# A nanobody at the strand edge of HypA

The surface this nanobody covers consists of a β-strand, a stretch of neighbouring helix and the adjoining loops. Along the strand, acidic residues are interspersed with hydrophobic ones. The target is the nickel metallochaperone HypA from an Omnitrophica bacterium.

Target sequence: MHEYSLVNSVIKSIINKTKDLNIKKITSIKIKLGKLKMVSKEEFQDTFSFLASNTICEGAKLDIEETDDDILEIENIEVESDKD

Starting nanobody: EVQLVESGGGLVQPGGSLRLSCTTSTSLSSFDITGWYRQAPGKQRELVASITRGGRINYADSMKGRFTISRDNARNTVFLEMNNLTTEDTAVYYCNAIRFITRSFSVNYWGQGTQVTVSS

Backbone model:
């Protein structure tokens, strides 16, 4: 499934790029999703909720900006700082 | 793990002053940008002031001349001095630290916030 592959690539990219940062929980993820990927915001969000389970991305708010291209890009993540 | 702990908020009368502190659990030099944001009830979170690793400072236009950001790298602390406060400055003030991973990907760390209330 195309949405499965795209969402998985986002989750894996986040995990890989943050593996040395000792992040416990991500609160928000912002992405750009090109319309030429042929996956709607709703499909992406639903698939993300399923695939993010048991990862640091679980429960994160997914903020999707749709663009008129064929790009899927992670812009930033937000992390709640740890308490003592 | 990154911890950002704000302090110094509270209740102050109009015209008064407060100094906010944010202590980080890691070296301040490990972040590309540190600074302060605020969010008043019913409004979006907005930049107050920021300082880069190299010391370049940026203030939102509405804060110009009244607020001063500074830091003490030895104590891993970023400060916000707020002077001549008005009721419009009432908000939760958040410490923010940003680490750039790539040109298009950053990690934003947020403290829990400290309440500033300006009331007569």
């Amino acid at each position: 499934m195309h949405e499965y592959s795209l969402v998985n690539s986002v989750i894996k990219s986040i995990i890989n790029k943050t593996k040395d940062l000792n992040i416990k929980k991500i609160t928000s993820i912002k992405i750009k999703l090109g319309k030429l990927k042929m996956v709607s915001k709703e499909e992406f969000q639903d698939t993300f909720s399923f695939l993010a389970s048991n990862t640091i991305c679980e429960g994160a708010k997914l903020d999707i900006e749709e663009t008129d291209d064929d790009i899927l890009e992670i812009e930033n993540i937000e992390v709640e700082s740890d308490k003592d | 793990e990154v911890q950002l702990v704000e302090s110094g908020g509270g209740l102050v009368q109009p015209g008064g002053s407060l100094r906010l502190s944010c202590t980080t659990s890691t070296s301040l030099s490990s972040f590309d940008i540190t600074g302060w944001y605020r969010q008043a009830p019913g409004k979006q979170r907005e930049l107050v002031a920021s300082i880069t690793r190299g010391g370049r400072i940026n203030y939102a236009d509405s804060m110009k001349g009244r607020f001063t950001i500074s830091r003490d790298n030895a104590r891993n602390t970023v400060f916000l001095e707020m002077n001549n406060l008005t009721t419009e400055d009432t908000a939760v003030y958040y410490c923010n630290a940003i680490r750039f991973i790539t040109r298009s990907f950053s990690v934003n760390y947020w403290g829990q916030g400290t309440q500033v209330t300006v009331s007569s």

Numbering is sequential along each chain and follows no antibody scheme. All structures and outcomes here are model predictions, untested by experiment.

At the start, the binder's CDR3 and the framework after it pair backbone to backbone with target Glu75, Ile77, Val79 and Ser81. The binder's N-terminus lies near target Lys24 and Asp82. Each mutant is made from the running best, initially the starting nanobody, and compared with it.

## I101W + S104H

Binder Ile101 grazes target Lys17 and Leu21, and binder Ser104 hydrogen-bonds to target Glu73. With I101W + S104H, predicted binding suffers badly. No reliable complex emerges, and the mutant is set aside. Either ring may be too bulky for its site.

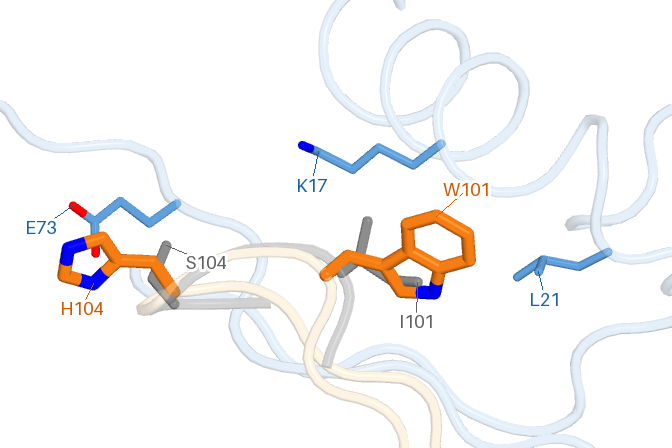
I101W and S104H near target Lys17, Leu21 and Glu73, with old side chains gray, new ones orange and target residues blue. Throughout, dashed lines are the polar contacts of just the one model drawn; some don't hold up in repeat predictions, and the text doesn't count them.

## F105Y + Y109T

Binder Phe105 sits between helix and strand, against target Lys17, Thr18, Ile74, Asn76 and Ile77, while binder Tyr109 covers target Val79. The binder is changed by F105Y + Y109T, and severe impairment is predicted. The model cannot place this mutant with confidence. A hydroxyl may be unwelcome in the groove, or threonine too short to cover Val79.

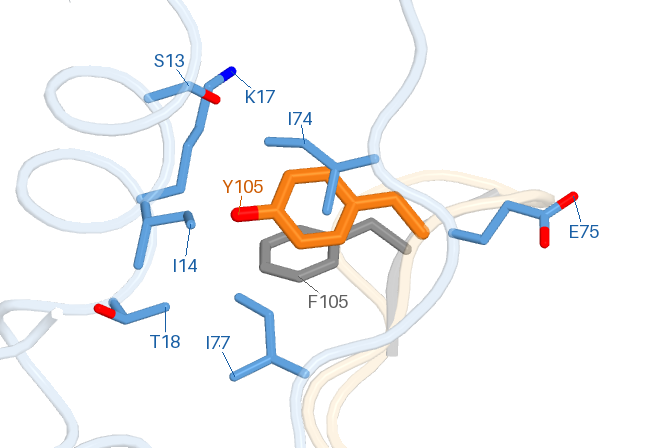
F105Y among target Ser13, Ile14, Lys17, Thr18, Ile74, Glu75 and Ile77.

## S104N + S106D

Binder Ser104 bonds to target Glu73, and the backbone of binder Ser106 pairs with target Glu75 and Ile77. Given these substitutions, modelled binding drops sharply, leaving no dependable pose. Aspartate would bring negative charge to an already acidic strand, a plausible cause, though the asparagine may contribute.

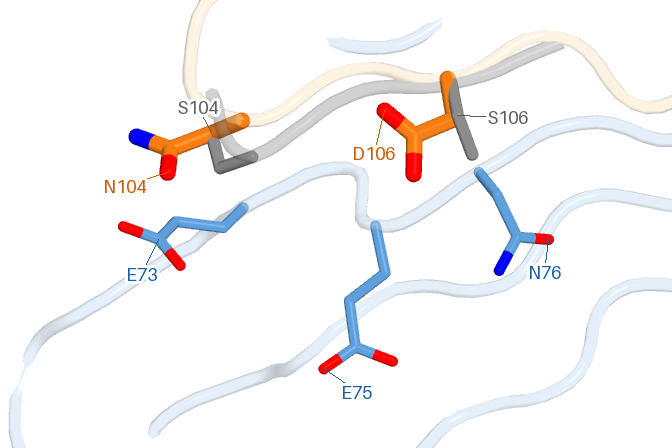
S106D and S104N beside target Glu73, Glu75 and Asn76.

## R99L + I101V

Binder Arg99 only brushes target Leu21, and binder Ile101 has slight contact with target Lys17 and Leu21. The interaction made by the R99L + I101V mutant is predicted to gain strength, and it becomes the running best. Leu99 now rests against Leu21, and Val101 against Lys17. Both probably fit the nonpolar parts of these side chains more closely, but their contributions cannot be separated.

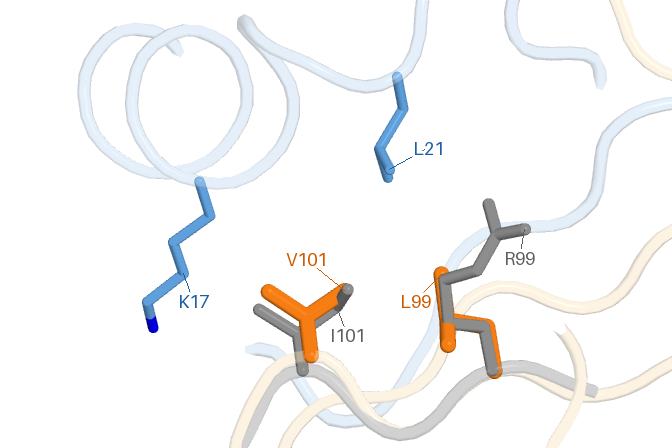
I101V and R99L beside target Lys17 and Leu21.

## L99Y + F105A

Binder Leu99 touches target Leu21, and binder Phe105 fills the groove between helix and strand. Edited by L99Y + F105A, the binder is expected to bind far less strongly. No credible complex forms. Alanine would leave most of the groove empty, which seems the likelier cause, although tyrosine could also crowd Leu21.

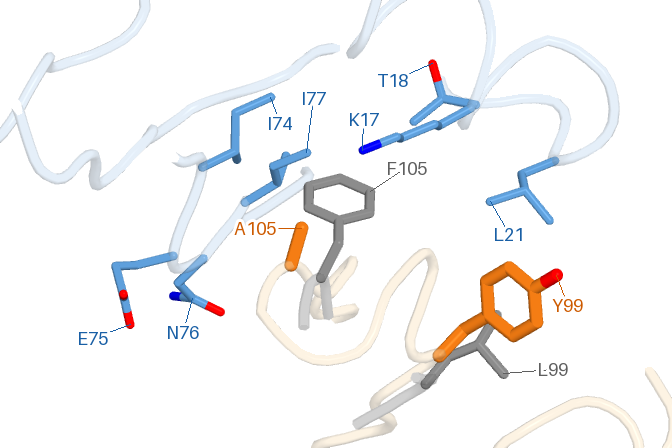
F105A and L99Y with target Lys17, Thr18, Leu21 and Ile74 through Ile77.

## S106V + N108H

The backbone of binder Ser106 pairs with target Glu75 and Ile77. That of binder Asn108 pairs with target Ile77 and Val79, and the residue also touches target Glu78. S106V + N108H produces weaker predicted binding and is not kept. His108 adds contact with target Asn76, but Val106 loses the bond to Glu75 and binder Phe105 loses touch with Asn76. The larger side chains may pry this end of the strands apart.

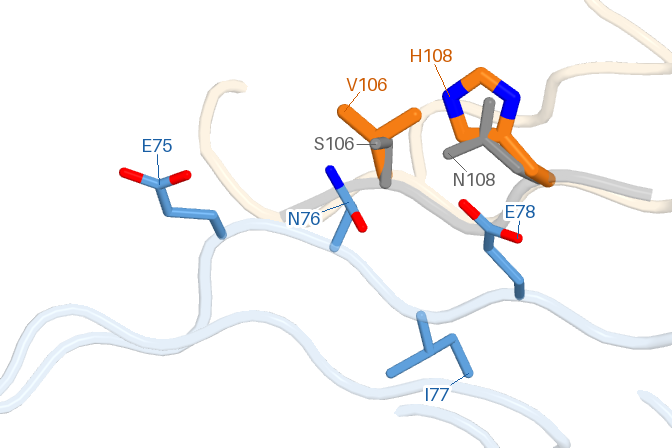
N108H and S106V along target Glu75, Asn76, Ile77 and Glu78.

## L99D + N108V

Binder Leu99 meets target Leu21, and binder Asn108 lies against target Glu78. On these substitutions, computed binding is essentially unaffected, so the running best stays. Asp99 hardly reaches Leu21 and binder Val101 slips off target Lys17, while Val108 keeps the backbone pairing and the Glu78 contact. Either the lost helix contacts matter little, or valine's preference for β-strands offsets them.

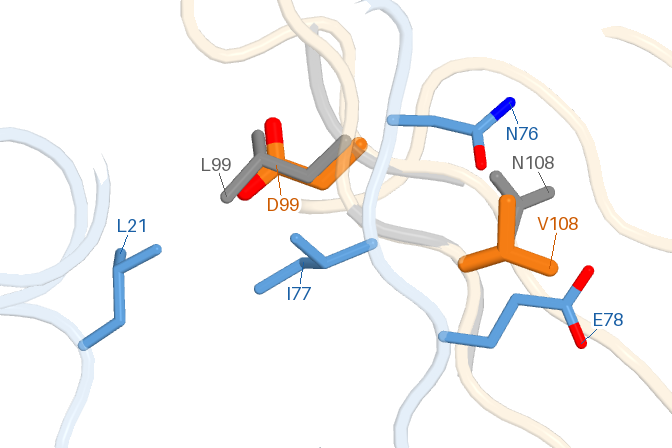
N108V and L99D near target Leu21, Asn76, Ile77 and Glu78.

## L99V + V101I + S106P + Y109S

Binder Leu99, Val101 and Tyr109 touch target Leu21, Lys17 and Val79 respectively, and binder Ser106 pairs with the strand. What follows these four changes is a large predicted impairment, with no trustworthy pose. Proline lacks the backbone NH used in strand pairing, and serine would uncover Val79. Either could be enough.

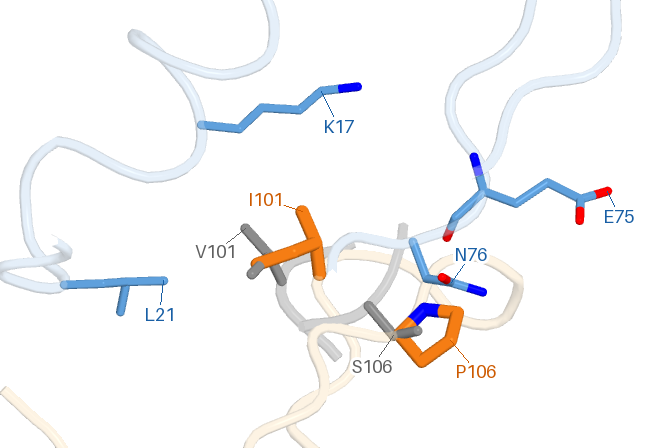
V101I and S106P, overlaid on the earlier design's pose, near target Lys17, Leu21, Glu75 and Asn76.

## L99K + S106G + V107F + Y109F

Binder Leu99, Val107 and Tyr109 lie against target Leu21, Ile77 and Val79 respectively, and binder Ser106 bonds to the strand's backbone. Predicted binding of this mutant falls steeply, and its placement is uncertain. Glycine may loosen the binder's strand, or Phe107 may overfill the space at Ile77. The mild-looking Y109F cannot be judged in such company.

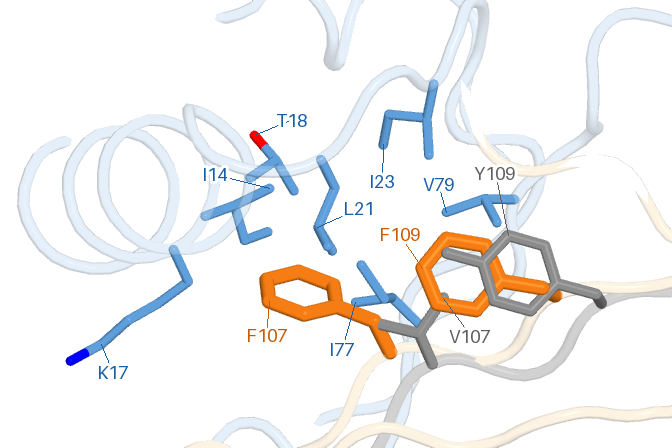
V107F and Y109F near target Ile14, Lys17, Thr18, Leu21, Ile23, Ile77 and Val79.

## F105L + Y109R

Binder Phe105 occupies the groove, and binder Tyr109 shields target Val79. The modelled interaction loses much of its strength against the running best, and no convincing complex remains. Leucine keeps hydrophobicity but not the flat ring, while arginine sets a charge by a nonpolar residue. Both plausibly spoil the fit.

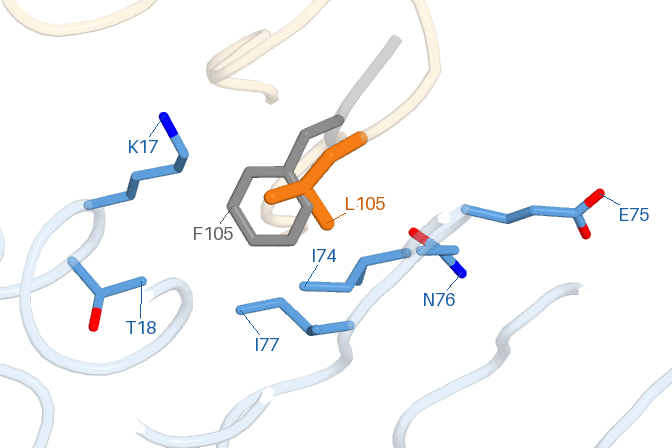
F105L among target Lys17, Thr18 and Ile74 through Ile77.

## T34L + L99K + V101I + N108S

Binder Thr34, in CDR1, has no lasting target contact. Binder Leu99, Val101 and Asn108 touch target Leu21, Lys17 and Glu78 respectively. So edited, the binder is predicted to bind about as strongly, and the running best is retained.

Ser108 hydrogen-bonds to target Asn76, as binder Ser106 now does too. Lys99 still lies against Leu21, presumably through its aliphatic stem, and Leu34 makes no steady contact. However, Ile101 only skims the helix and binder Phe105 loses target Thr18, so gains on the strand may cancel losses on the helix.

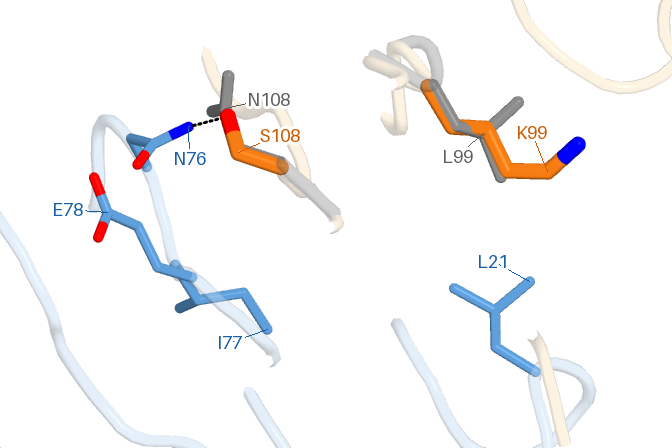
N108S and L99K near target Leu21, Asn76, Ile77 and Glu78.

## L99V + V101M + S104R + Y109N

Binder Leu99, Val101 and Tyr109 contact target Leu21, Lys17 and Val79, while binder Ser104 now just grazes target Ile74 and Glu75. These substitutions produce much weaker predicted binding and no settled pose. Arginine might seem suited to the nearby glutamates, but any benefit is hidden. Loss of the ring over Val79 is one of several possible causes.

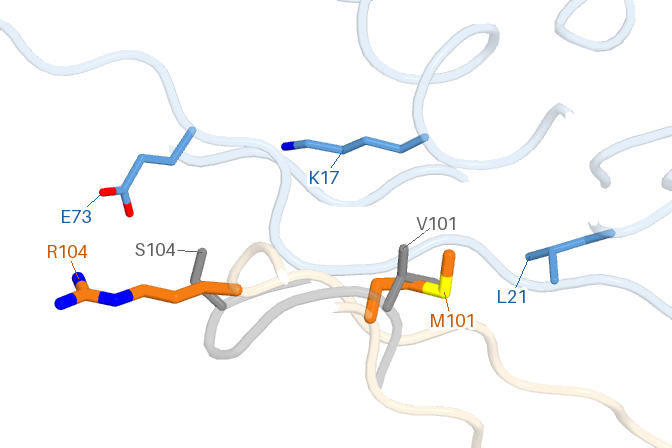
S104R and V101M, overlaid on the earlier design's pose, near target Lys17, Leu21 and Glu73.

## V101E + F105R

Binder Val101 leans on target Lys17, beside binder Phe105 in the groove. With V101E + F105R, computed binding suffers heavily, and the complex is no longer well defined. Glutamate could in principle pair with Lys17, but arginine in a largely nonpolar groove beside that same lysine probably costs far more.

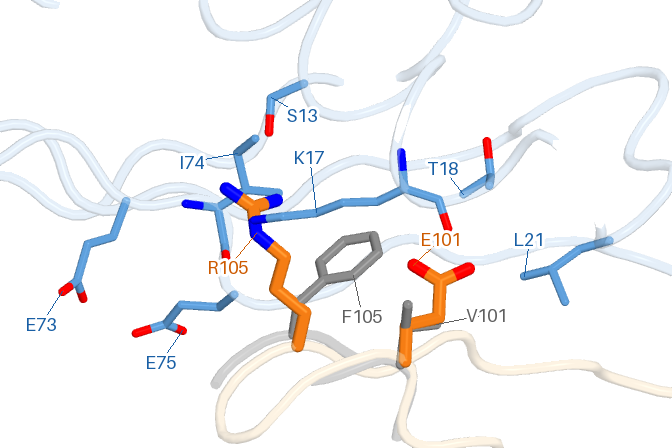
F105R and V101E, overlaid on the earlier design's pose, with target Ser13, Lys17, Thr18, Leu21, Glu73, Ile74 and Glu75.

## L99D + Y109D

Binder Leu99 touches target Leu21, and binder Tyr109 target Val79. Both become aspartate, and the prediction is severe impairment, with no reliable pose. Because Asp99 is tolerated alongside N108V, suspicion falls on Asp109. It would strip the cover from Val79 and add negative charge near target Glu78 and Glu80.

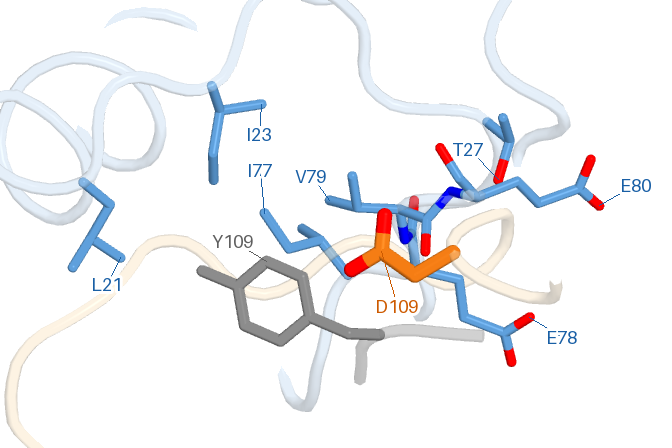
Y109D, overlaid on the earlier design's pose, near target Leu21, Ile23, Thr27 and Ile77 through Glu80.

## D32N + I57L + R103P + N108S

Binder Asp32, Ile57 and Arg103, one in each CDR, make no steady target contact. Binder Asn108 pairs with the strand and touches target Glu78. Given these substitutions, predicted binding rises, and the mutant becomes the running best.

Ser108 and binder Ser106 again hydrogen-bond to target Asn76, although binder Val101 loses its close contact with target Lys17. The same bonds appear in the earlier Ser108 mutant without a net gain, so they cannot take sole credit. The other new residues remain off the interface and may act indirectly, with Pro103 perhaps steadying the CDR3 turn.

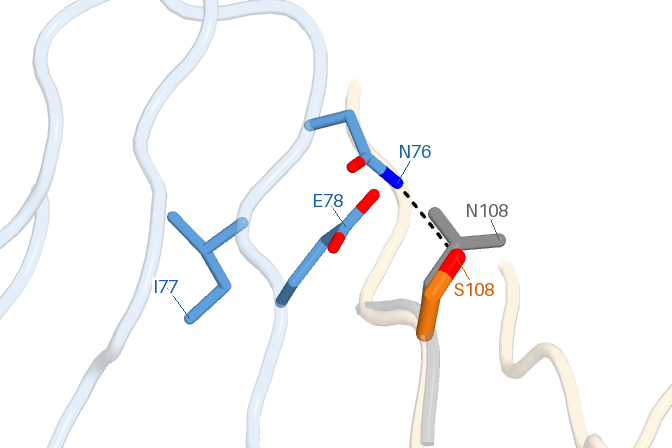
N108S beside target Asn76, Ile77 and Glu78.

## F105Y + S108W

Binder Phe105 sits in the groove, and binder Ser108 bonds to target Asn76 and touches target Glu78. The interaction made by this mutant is predicted to lose a great deal of strength, so it is discarded. Tyr105 stays in the groove but loses target Thr18. Trp108 keeps the backbone pairing and lies across Asn76 and Glu78, yet the hydrogen bonds to Asn76 vanish, as does a salt bridge from binder Arg45 to Glu78. The indole probably displaces these polar partners, and the tyrosine may add to the cost.

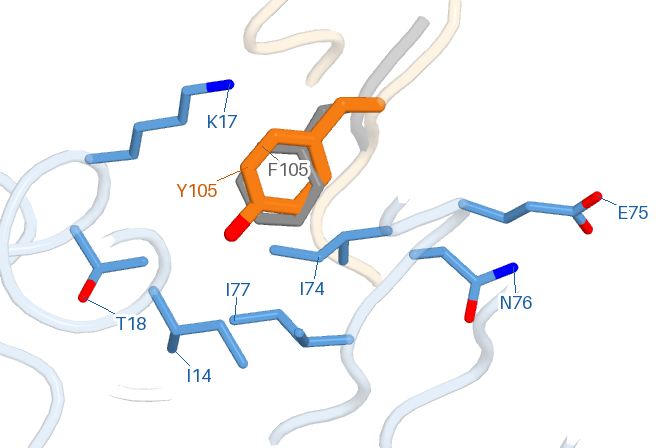
F105Y among target Ile14, Lys17, Thr18 and Ile74 through Ile77.

## F31L + S104T

Binder Phe31 has no steady target contact, and binder Ser104 lightly touches target Ile74 and Glu75. With F31L + S104T, the binder is expected to bind more strongly, and this mutant takes over as the running best.

Leu31 stays off the interface, and Thr104 adds only a faint contact with target Glu73. Farther away, binder Glu1 gains a hydrogen bond to the backbone of target Lys24, and binder Gln3 and Trp110 gain contacts with target Ser81. A small shift in seating is possible, but local contacts do not explain the gain.

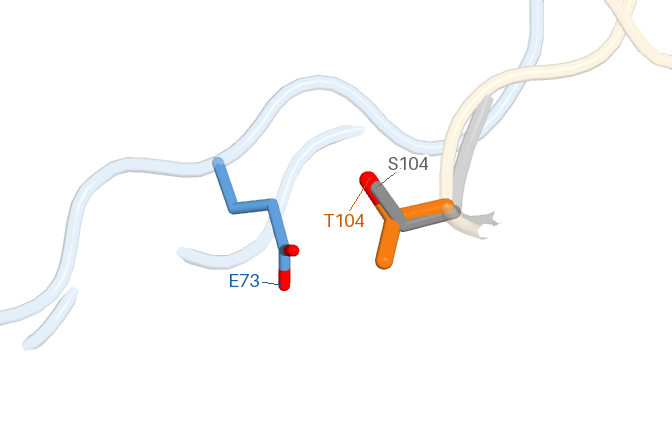
S104T beside target Glu73.

## L31F + N32D + V101I + T104H

Binder Leu31 and Asn32 lie off the interface. Binder Val101 skims target Lys17 and Leu21, and binder Thr104 skims target Glu73 through Glu75. This combination produces far weaker modelled binding and is not kept.

Ile101 and His104 make only glancing contacts. Binder Phe105 loses target Thr18, and the recently gained contacts of binder Glu1 and Gln3 disappear. Three substitutions restore starting residues, so undoing earlier gains may contribute, as may the bulk of histidine in the turn.

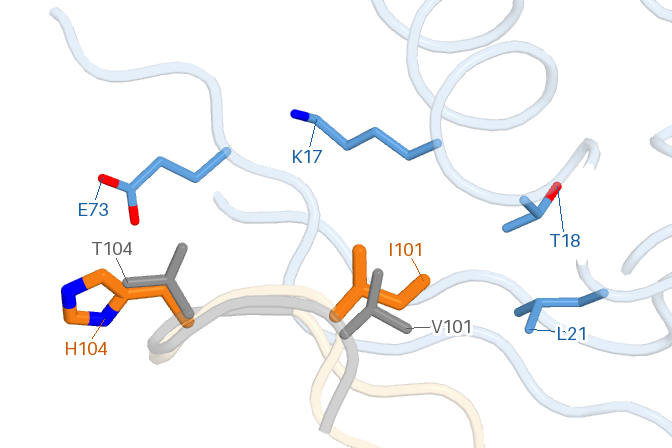
V101I and T104H near target Lys17, Thr18, Leu21 and Glu73.

## I33A + V101I + V107I + S108H

Binder Ile33 makes no steady contact, and binder Val101 skims the helix. Binder Val107 rests on target Ile77, and binder Ser108 engages target Asn76 and Glu78. Here predicted binding suffers, and the running best stands.

Ala33 remains off the interface, Ile101 meets target Lys17 and Ile107 keeps Ile77. His108 retains only its backbone pairing, binder Ser106 loses its bonds to Asn76, and binder Phe105 loses target Thr18. The weakened polar network is a likely cause, though no substitution is isolated.

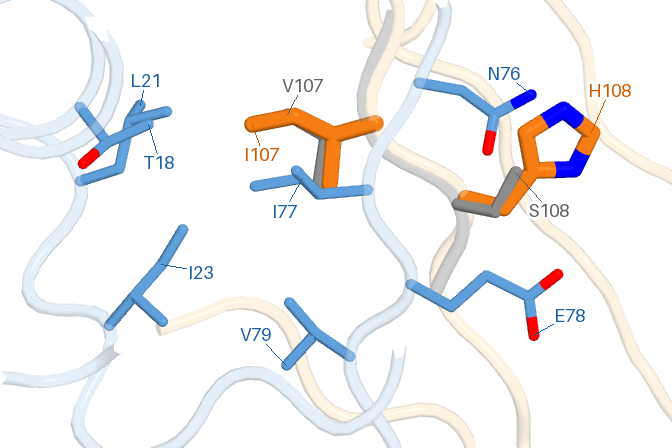
S108H and V107I near target Thr18, Leu21, Ile23 and Asn76 through Val79.

## The resulting design

The best design overall carries F31L + D32N + I57L + R99L + I101V + R103P + S104T + N108S. It is predicted to bind far better than the starting nanobody, with a confidently modelled interface.

Final nanobody: EVQLVESGGGLVQPGGSLRLSCTTSTSLSSLNITGWYRQAPGKQRELVASITRGGRLNYADSMKGRFTISRDNARNTVFLEMNNLTTEDTAVYYCNAILFVTPTFSVSYWGQGTQVTVSS

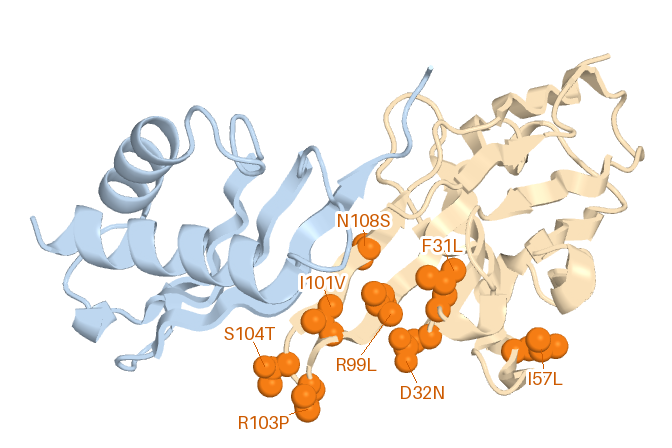
The whole final complex, with the target pale blue, the binder pale orange and side chains that differ from the start as orange spheres.

## What this target wants

The predictions favor a binder that extends the target's sheet, with binder residues 106, 108 and 110 pairing along target Glu75 to Ser81. Serines at binder 106 and 108 suit target Asn76 and leave room for binder Arg45 to reach target Glu78.

Toward the helix, they favor nonpolar contact: binder Phe105 in the groove, Val107 on target Ile77 and Tyr109 on target Val79. Every mutant altering 105 or 109 is predicted to bind far worse, though each carries other changes too. Binder 99 is more forgiving, with leucine a good match for target Leu21. Compact residues are favored at 101 and 104.

The changes to avoid, by these predictions, are loss of either aromatic ring, bulky rings at 104 or 108, proline or glycine in the paired strand, and aspartate beside the target's acidic edge.